User: How can a nanobody grip a patch of loops where greasy side chains lie next to acidic ones and exposed backbone? The target is a lipoyl-binding domain-containing protein from Planctomycetia.

Target sequence: MEYEVLVPEMDLPTATLTLSGWLANSGDQVESGSPLCEVCAGDILVEIAARHEGIFHRSLLEVDECLAVGMPLGVIEISE

Starting nanobody: EVQLVESGGGLVQAGGSLRLSCVASGIISPNSLLAWYRQPPGNERDWVATIQNGKPHYADSVKGRFTVSRDNAKNTLYLQMNSLEPEDTATYYCWDSILNIWGQGTLVTVSS

Modelled complex:
């Protein structure tokens, strides 16, 4: 079972969102609260954290690429 | 002011294909991330696909069926939709990340 980690909606209507860095990599065991990546919204850096425990599989997005709200940053694979 | 205008929507039977276009009326940065979103009737707007610097990304629900492309010379974003399902019924919008502007949408209806 997989949960998607999505680019969240932000109330910064003039800010372009960009991927600033990856803090976790594919294959990493994560838990709720584990940092996954950082997103830059204008001058504000936002940390995206896991909301579930499992094995993280990051997307192929590269640092400095623009992001769209609702776009997957990766998935967390959960054993049932 | 730059406007995005979607076209190509319509009624199609399940299994069919449509190609959507999104034409910009002015200059769009070649570095913009351009996106397609869709809003099913009575539901929230969902991300469908993006393209930036020739690199596309897709929602899992459309992967393998939809193809996004961009023609910078024509200032046009395309969405080729194949193997359409009734669940693809929605108003489709294009979006430019740098200008933060949306088109007005084009309705796609997929009948079973």

Model: It has to cover the nonpolar surface without stranding polar groups that would otherwise bond to water. All structures and binding effects here are inferred by computation, not observed. Numbering runs sequentially along each chain, with no antibody scheme.

In the starting model, the binder's Leu33 (CDR1), Tyr37 and Trp47 (framework), and Trp95 and Ser97 (CDR3) cover the target from Cys66 to Pro72. In CDR2, Thr50 and His57 meet target Met71, while Gln52 and Lys55 make polar contacts around target Leu60 to Cys66. Every swap is in the binder and is made on the current lead, initially this sequence.

User: Does the Thr50Pro+Asn100Ala design still hold onto the target as well as before?

Model: No, it is predicted to hold on less well. Thr50 rests against target Met71, while Asn100 in CDR3 only grazes target Thr14. Proline removes a backbone NH and may distort the strand, but the variant has no reliable placement, so the cause is uncertain.

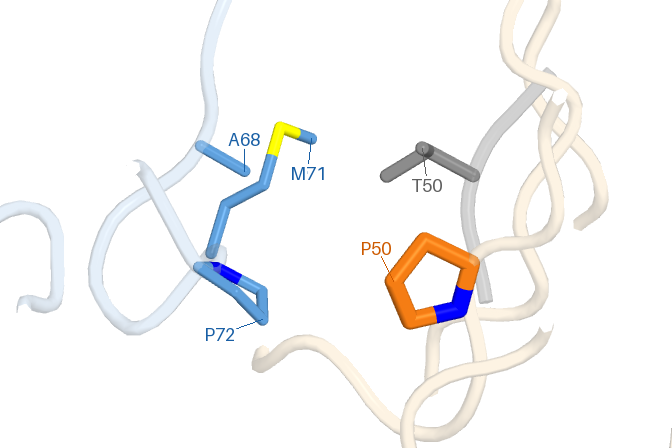
Thr50Pro near target Ala68, Met71 and Pro72, with the old side chain gray, the new one orange and target residues blue. These views use one predicted model apiece and draw its polar contacts as dashes; some don't hold up in repeat predictions, and the text doesn't count them.

User: Is binding enhanced by Gln52Asn+Lys55Phe+Asn100Asp?

Model: No, predicted binding is diminished, with no dependable pose. In the lead, Gln52 lies against target Glu65 and Cys66 and hydrogen-bonds to the latter's backbone. Lys55 bonds to the backbone of target Leu60 and forms salt bridges with Glu62 and Glu65. Asparagine may fall short, and phenylalanine offers neither charge nor a side-chain donor.

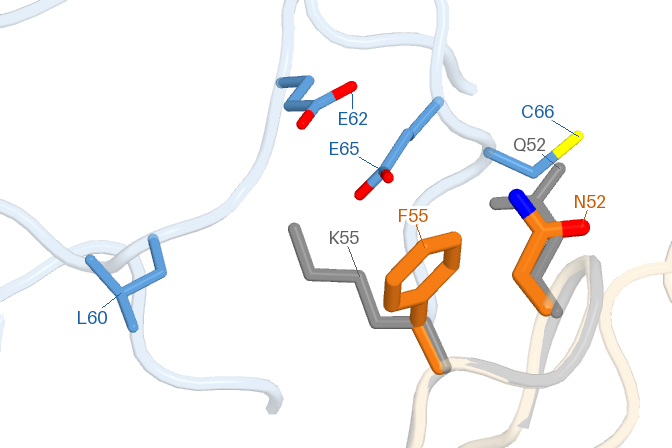
Gln52Asn+Lys55Phe overlaid on the lead's pose, near target Leu60, Glu62, Glu65 and Cys66.

User: Is Gln52His+Lys55Met a stronger binder than the current lead?

Model: No, it is expected to be weaker, and its position on the target is unresolved. Methionine has roughly lysine's shape but cannot pair with the target's glutamates. Histidine is also stiffer than glutamine, so either swap could be responsible.

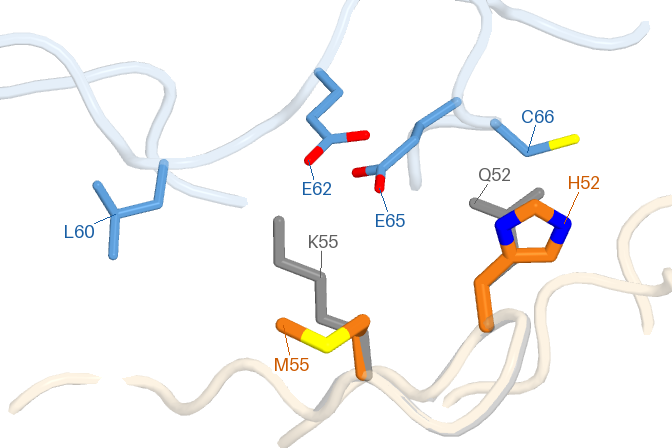
Gln52His+Lys55Met laid onto the lead's pose, beside target Leu60, Glu62, Glu65 and Cys66.

User: What happens to binding if we go with Leu33Tyr+Ser97Asn+Asn100His?

Model: It gets weaker in the prediction. The lead's Leu33 nestles against target Cys66 and Leu67, with Ser97 also on Cys66. Enlarging both might crowd that spot, though no trustworthy complex emerges to show it.

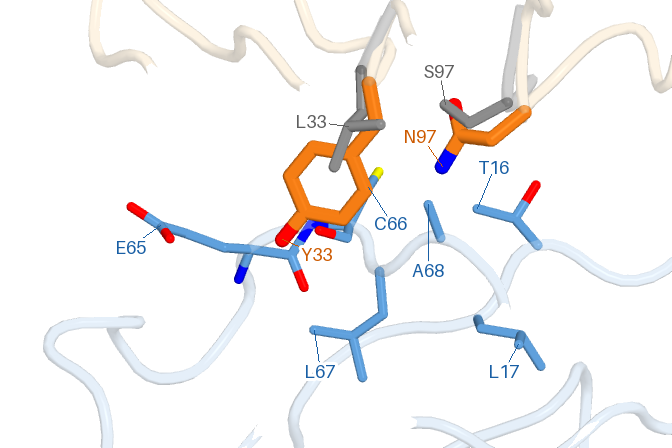
Leu33Tyr+Ser97Asn on the lead's pose, near target Thr16, Cys66, Leu67 and Ala68.

User: I'd welcome your opinion on whether Leu33Gly+Trp95Met+Ser97Phe pushes affinity up or down.

Model: Down, by the computation, with no clear docking. Glycine gives up the side chain covering target Cys66 and Leu67, and methionine replaces the broad ring over target Ala68. Phenylalanine adds bulk at 97, but perhaps not where it is missing.

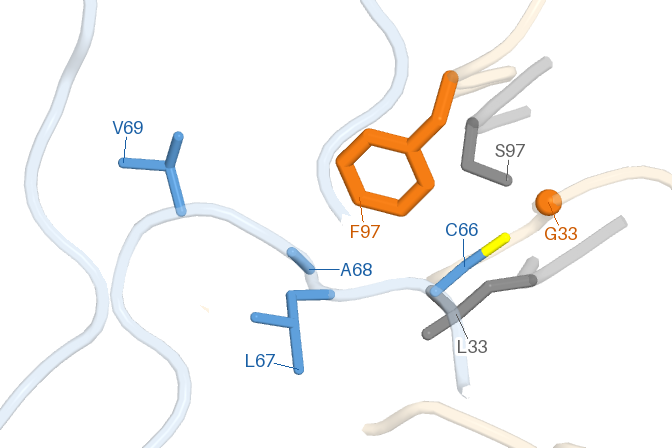
Ser97Phe+Leu33Gly overlaid on the lead's pose, beside target Cys66 through Val69.

User: Does Gln52His+His57Leu+Trp95Ile keep as good a grip?

Model: No, the modelled grip is poorer and the pose uncertain. Leucine might seem a natural replacement for His57 against target Met71. However, the design also alters the side chains meeting target Cys66 and Ala68, so leucine cannot be judged separately.

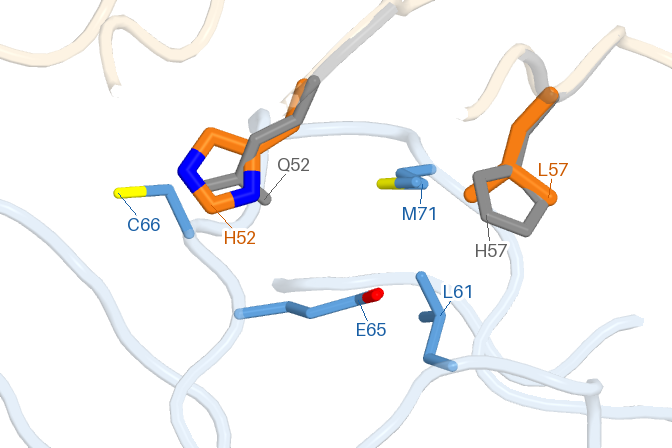
Gln52His+His57Leu on the lead's pose, near target Leu61, Glu65, Cys66 and Met71.

User: Does Leu33Tyr+Gln52Met enhance binding?

Model: No, computed binding is diminished, and the design finds no settled position. Both original residues touch target Cys66. Methionine lacks glutamine's hydrogen-bonding amide, and tyrosine puts a wide ring in place of a compact branch, so that shared contact may suffer from both sides.

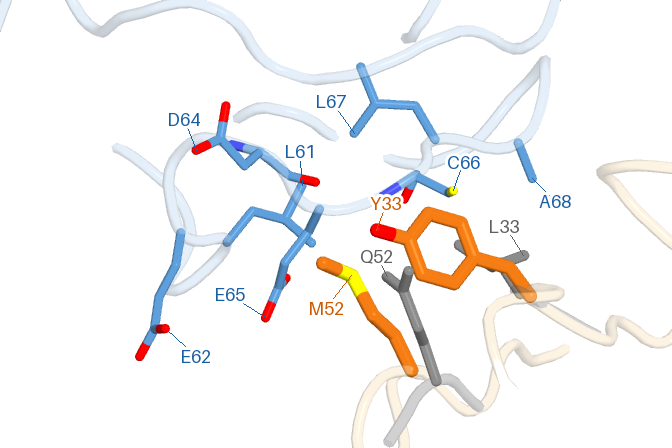
Leu33Tyr+Gln52Met laid onto the lead's pose, near target Glu65, Cys66, Leu67 and Ala68.

User: Is Lys55Trp+Ser97Thr+Asn100Gln stronger than the current lead?

Model: No, it is predicted to be weaker, without a credible pose. The swaps at 97, beside target Cys66, and at 100, on the rim, are modest. I suspect the loss of Lys55's salt bridges, since tryptophan cannot balance target Glu62 and Glu65.

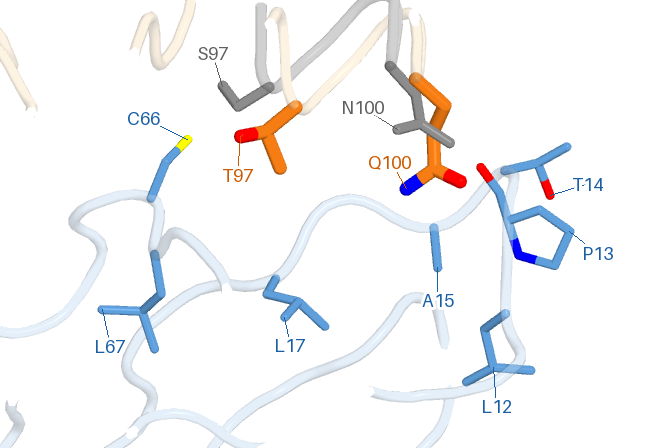
Ser97Thr+Asn100Gln overlaid on the lead's pose, near target Thr14, Ala15, Cys66 and Leu67.

User: What happens with Leu33Val+Asn100Gln?

Model: Expected binding gets weaker, and the placement becomes unreliable. Valine is still greasy but a carbon shorter, so it may not reach target Cys66 and Leu67. Asn100 has little contact to lose, though its swap cannot be excluded.

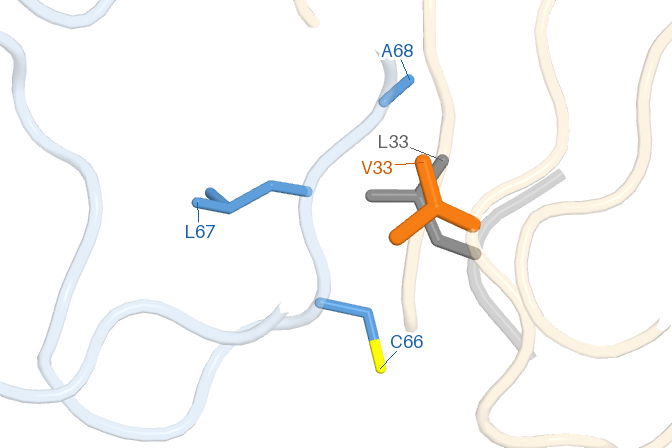
Leu33Val beside target Cys66, Leu67 and Ala68.

User: Would you say Leu33Trp+Lys55Glu moves affinity up or down?

Model: Down, according to the model, which leaves the pose undetermined. Glutamate puts negative charge where lysine pairs with target Glu62 and Glu65, probably turning attraction into repulsion. Tryptophan may also be too large for leucine's place on target Cys66 and Leu67.

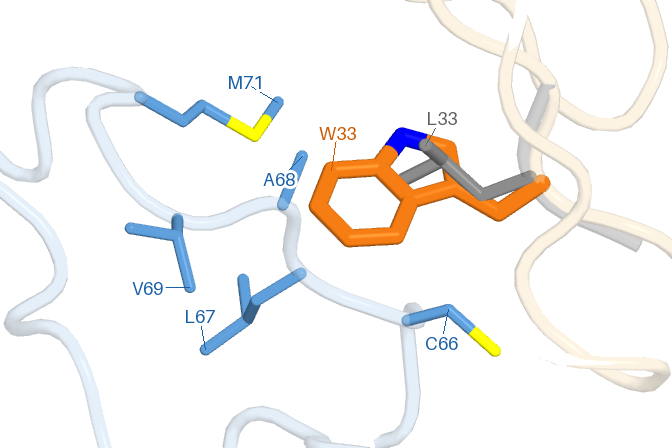
Leu33Trp on the lead's pose, near target Cys66 through Val69 and Met71.

User: Does Leu33Val+Thr50Ser hold on as well as the current lead?

Model: No, less well in the prediction, with no firm pose. Each swap trims a carbon, one facing target Cys66 and Leu67, the other target Met71. Even conservative changes may loosen a nonpolar fit.

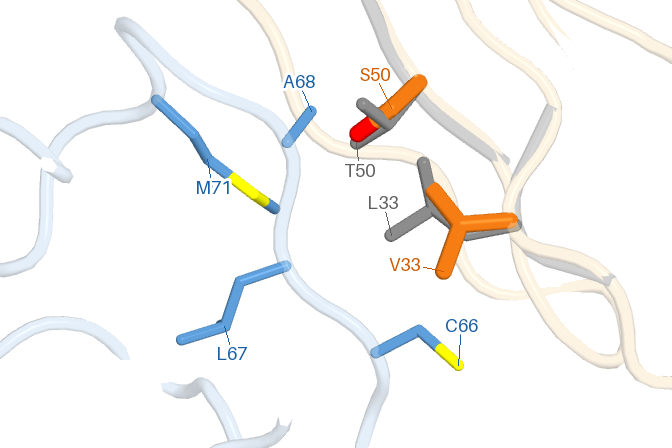
Leu33Val+Thr50Ser overlaid on the lead's pose, near target Cys66, Leu67, Ala68 and Met71.

User: Is binding enhanced by Ser29Asp+His57Arg+Ser97Asn?

Model: Yes, predicted binding is greatly enhanced, and this becomes the current lead. Arg57 keeps histidine's contact with target Met71, adds Leu61 and forms a salt bridge with Glu65. Its long stem and charged tip suit a greasy patch bordered by acid, making it the likeliest contributor, though the swaps are not separated.

Position 29 in CDR1 has no lasting contact before or after, and Asn97 only brushes target Thr16 and Cys66. Elsewhere, binder Leu33 loses target Leu67, binder Gln52 loses target Glu65, and binder Asp60 no longer sits near the like-charged target Glu4.

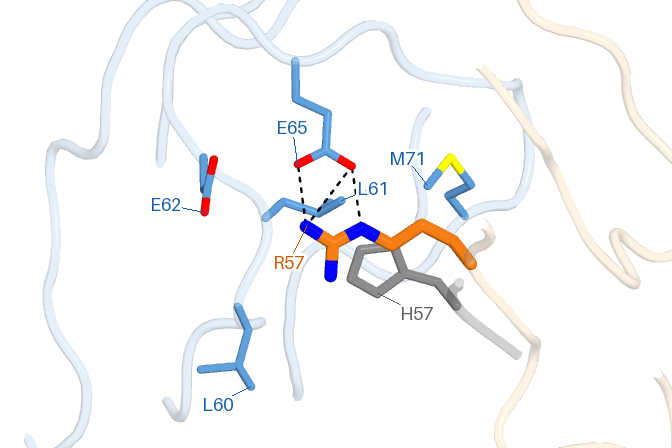
His57Arg among target Leu60, Leu61, Glu62, Glu65 and Met71.

User: Is Leu33Pro+Arg57Pro+Asn100His stronger than this new lead?

Model: No, it is computed to be far weaker and cannot be placed with confidence. Proline at 57 cannot supply the salt bridge to target Glu65, and Leu33's side chain on target Cys66 is replaced too. Both prolines may also strain the backbone. Asn100 has no steady partner in this lead.

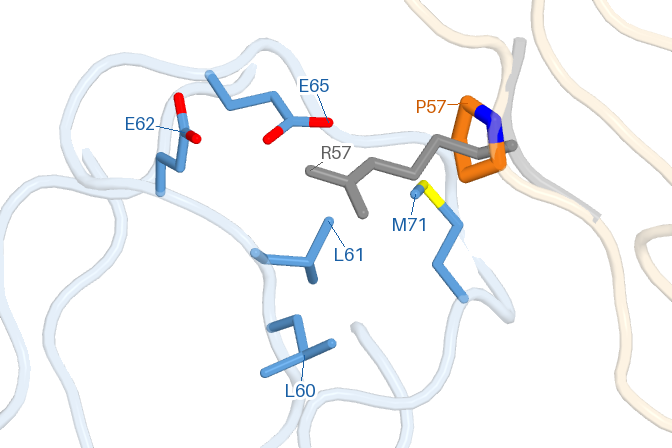
Arg57Pro laid onto the lead's pose, near target Leu61, Glu62, Glu65 and Met71.

User: What happens if we choose Thr50Arg+Asn97Ser+Ile98Pro?

Model: Modelled binding gets much weaker, with no convincing pose. The lead's Thr50 lightly touches target Ala68 and Met71, a nonpolar setting that may not accommodate a bulky cation. Asn97 and Ile98 only skim the target around Thr16, but proline could reshape CDR3.

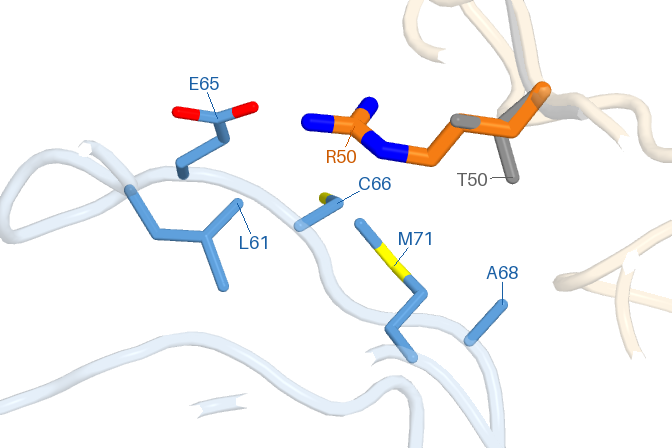
Thr50Arg on the lead's pose, near target Leu61, Glu65, Ala68 and Met71.

User: In your view, does Gln52Arg+Asn97Ser+Asn100Asp push affinity up or down?

Model: Sharply down in the prediction, and the docking is unresolved. Gln52 sits against target Cys66, where arginine may be too long despite the acids nearby. Undoing Asn97 or adding charge at 100 could also contribute.

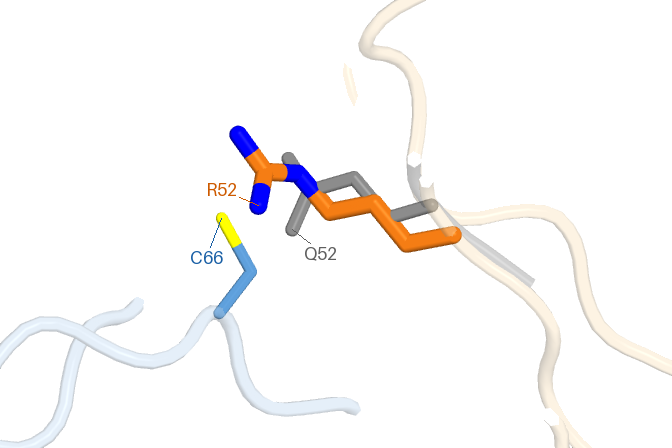
Gln52Arg beside target Cys66.

User: Does Gln52Ser+Arg57His+Ile98Asp still hold on as well?

Model: No, it is predicted to hold on far less well. His57 still meets target Leu61 and Met71 but loses the salt bridge to Glu65, and Ser52 only grazes target Cys66. Binder Tyr37 stops nestling against target Val69, and binder Asp60 again approaches target Glu4.

Asp98 gains a hydrogen bond to target Thr16, and binder Leu33 regains target Leu67, but these apparently do not compensate. The pattern suggests that charge matters at 57, without proving it.

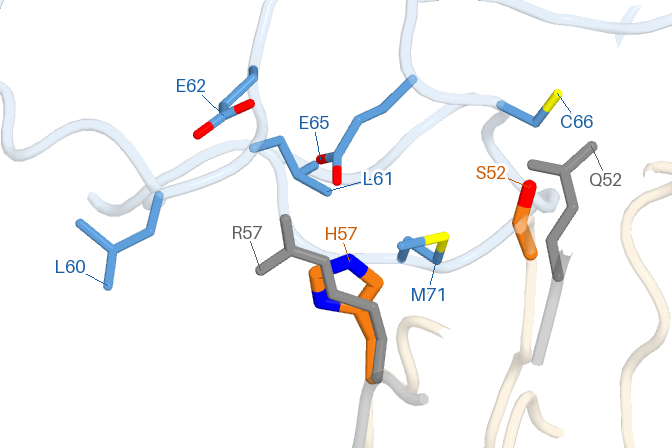
Arg57His+Gln52Ser near target Leu61, Glu65, Cys66 and Met71.

User: Does Arg57Gln+Ile98Leu+Asn100Thr enhance binding?

Model: No, expected binding is greatly diminished, with no dependable pose. Glutamine is polar but shorter than arginine and neutral, so it cannot form the salt bridge to target Glu65. That seems the likeliest cause, since positions 98 and 100 have little or no contact in the lead.

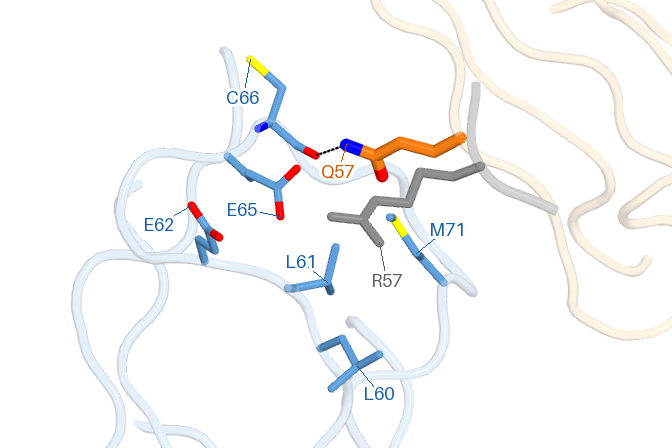
Arg57Gln near target Leu61, Glu62, Glu65 and Met71.

User: Is Asp29Ser+Gln52Arg+Asn97Ser a stronger binder than the current lead?

Model: No, far weaker by the computation, and its placement is unclear. Arg57 remains, so it does not guarantee a good interface. Arginine at 52 may again crowd target Cys66, but both designs carrying it also revert Asn97, and this one reverts Asp29 as well.

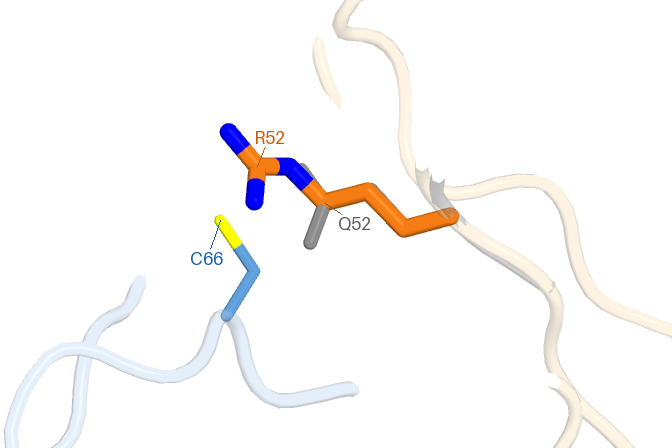
Gln52Arg overlaid on the lead's pose, beside target Cys66.

User: What happens to binding with Pro56Thr+Ile98Val?

Model: It is predicted to improve, and both swaps carry forward. Position 56 in CDR2 makes no steady contact either way, and Val98 brushes target Thr16 just as isoleucine does. Binder Leu33 gains contact with target Ala68. Removing proline might relax the backbone between Lys55 and Arg57, but the swapped residues' contacts do not explain the gain.

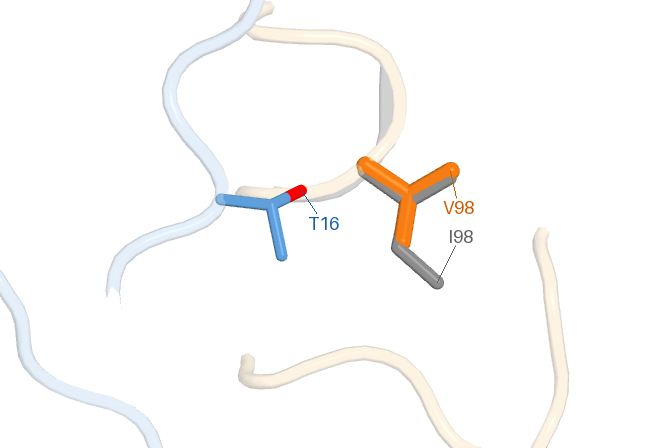
Ile98Val beside target Thr16.

User: Which design is best overall, and what does this target want?

Model: The best carries Ser29Asp+Pro56Thr+His57Arg+Ser97Asn+Ile98Val. Its predicted binding is far better than the starting design's, with moderate confidence in the interface.

Final sequence: EVQLVESGGGLVQAGGSLRLSCVASGIIDPNSLLAWYRQPPGNERDWVATIQNGKTRYADSVKGRFTVSRDNAKNTLYLQMNSLEPEDTATYYCWDNVLNIWGQGTLVTVSS

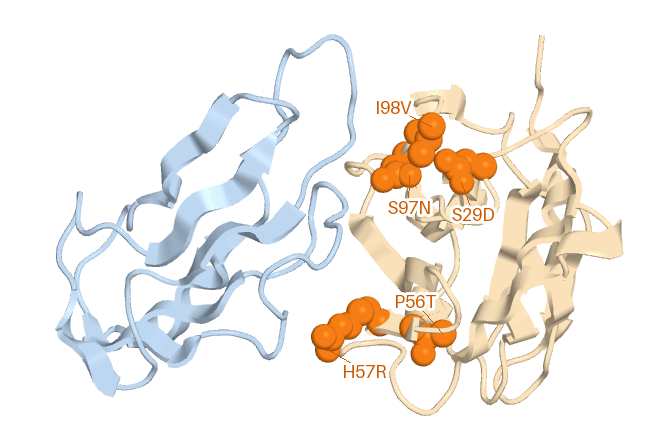
The final complex, with the target pale blue, the binder pale orange and side chains that differ from the start as orange spheres.

The predictions favor long, positive side chains at binder positions 55 and 57. Lys55 pairs with target Glu62 and Glu65. Arg57 also pairs with Glu65, lies across Leu61 and Met71, and hydrogen-bonds to the Leu60 backbone.

They also favor fitted nonpolar cover: binder Leu33 on target Cys66, Leu67 and Ala68, and binder Trp95 on Ala68. Binder Tyr37 rests on target Val69 and bonds to its backbone, while binder Trp47 covers target Gly70 to Pro72, though neither is tested by a swap. Binder Gln52 stays against target Cys66, and binder Asn100 meets target Ala15 at the rim.

The predictions argue against giving up the positive charge at 55 or 57, resizing Leu33, replacing Thr50, Gln52 or Trp95, and introducing proline at the interface. Because every design combines swaps, these preferences remain inferences. Positive charge seems most useful where it can reach the target's glutamates while leaving the neighboring nonpolar fit intact.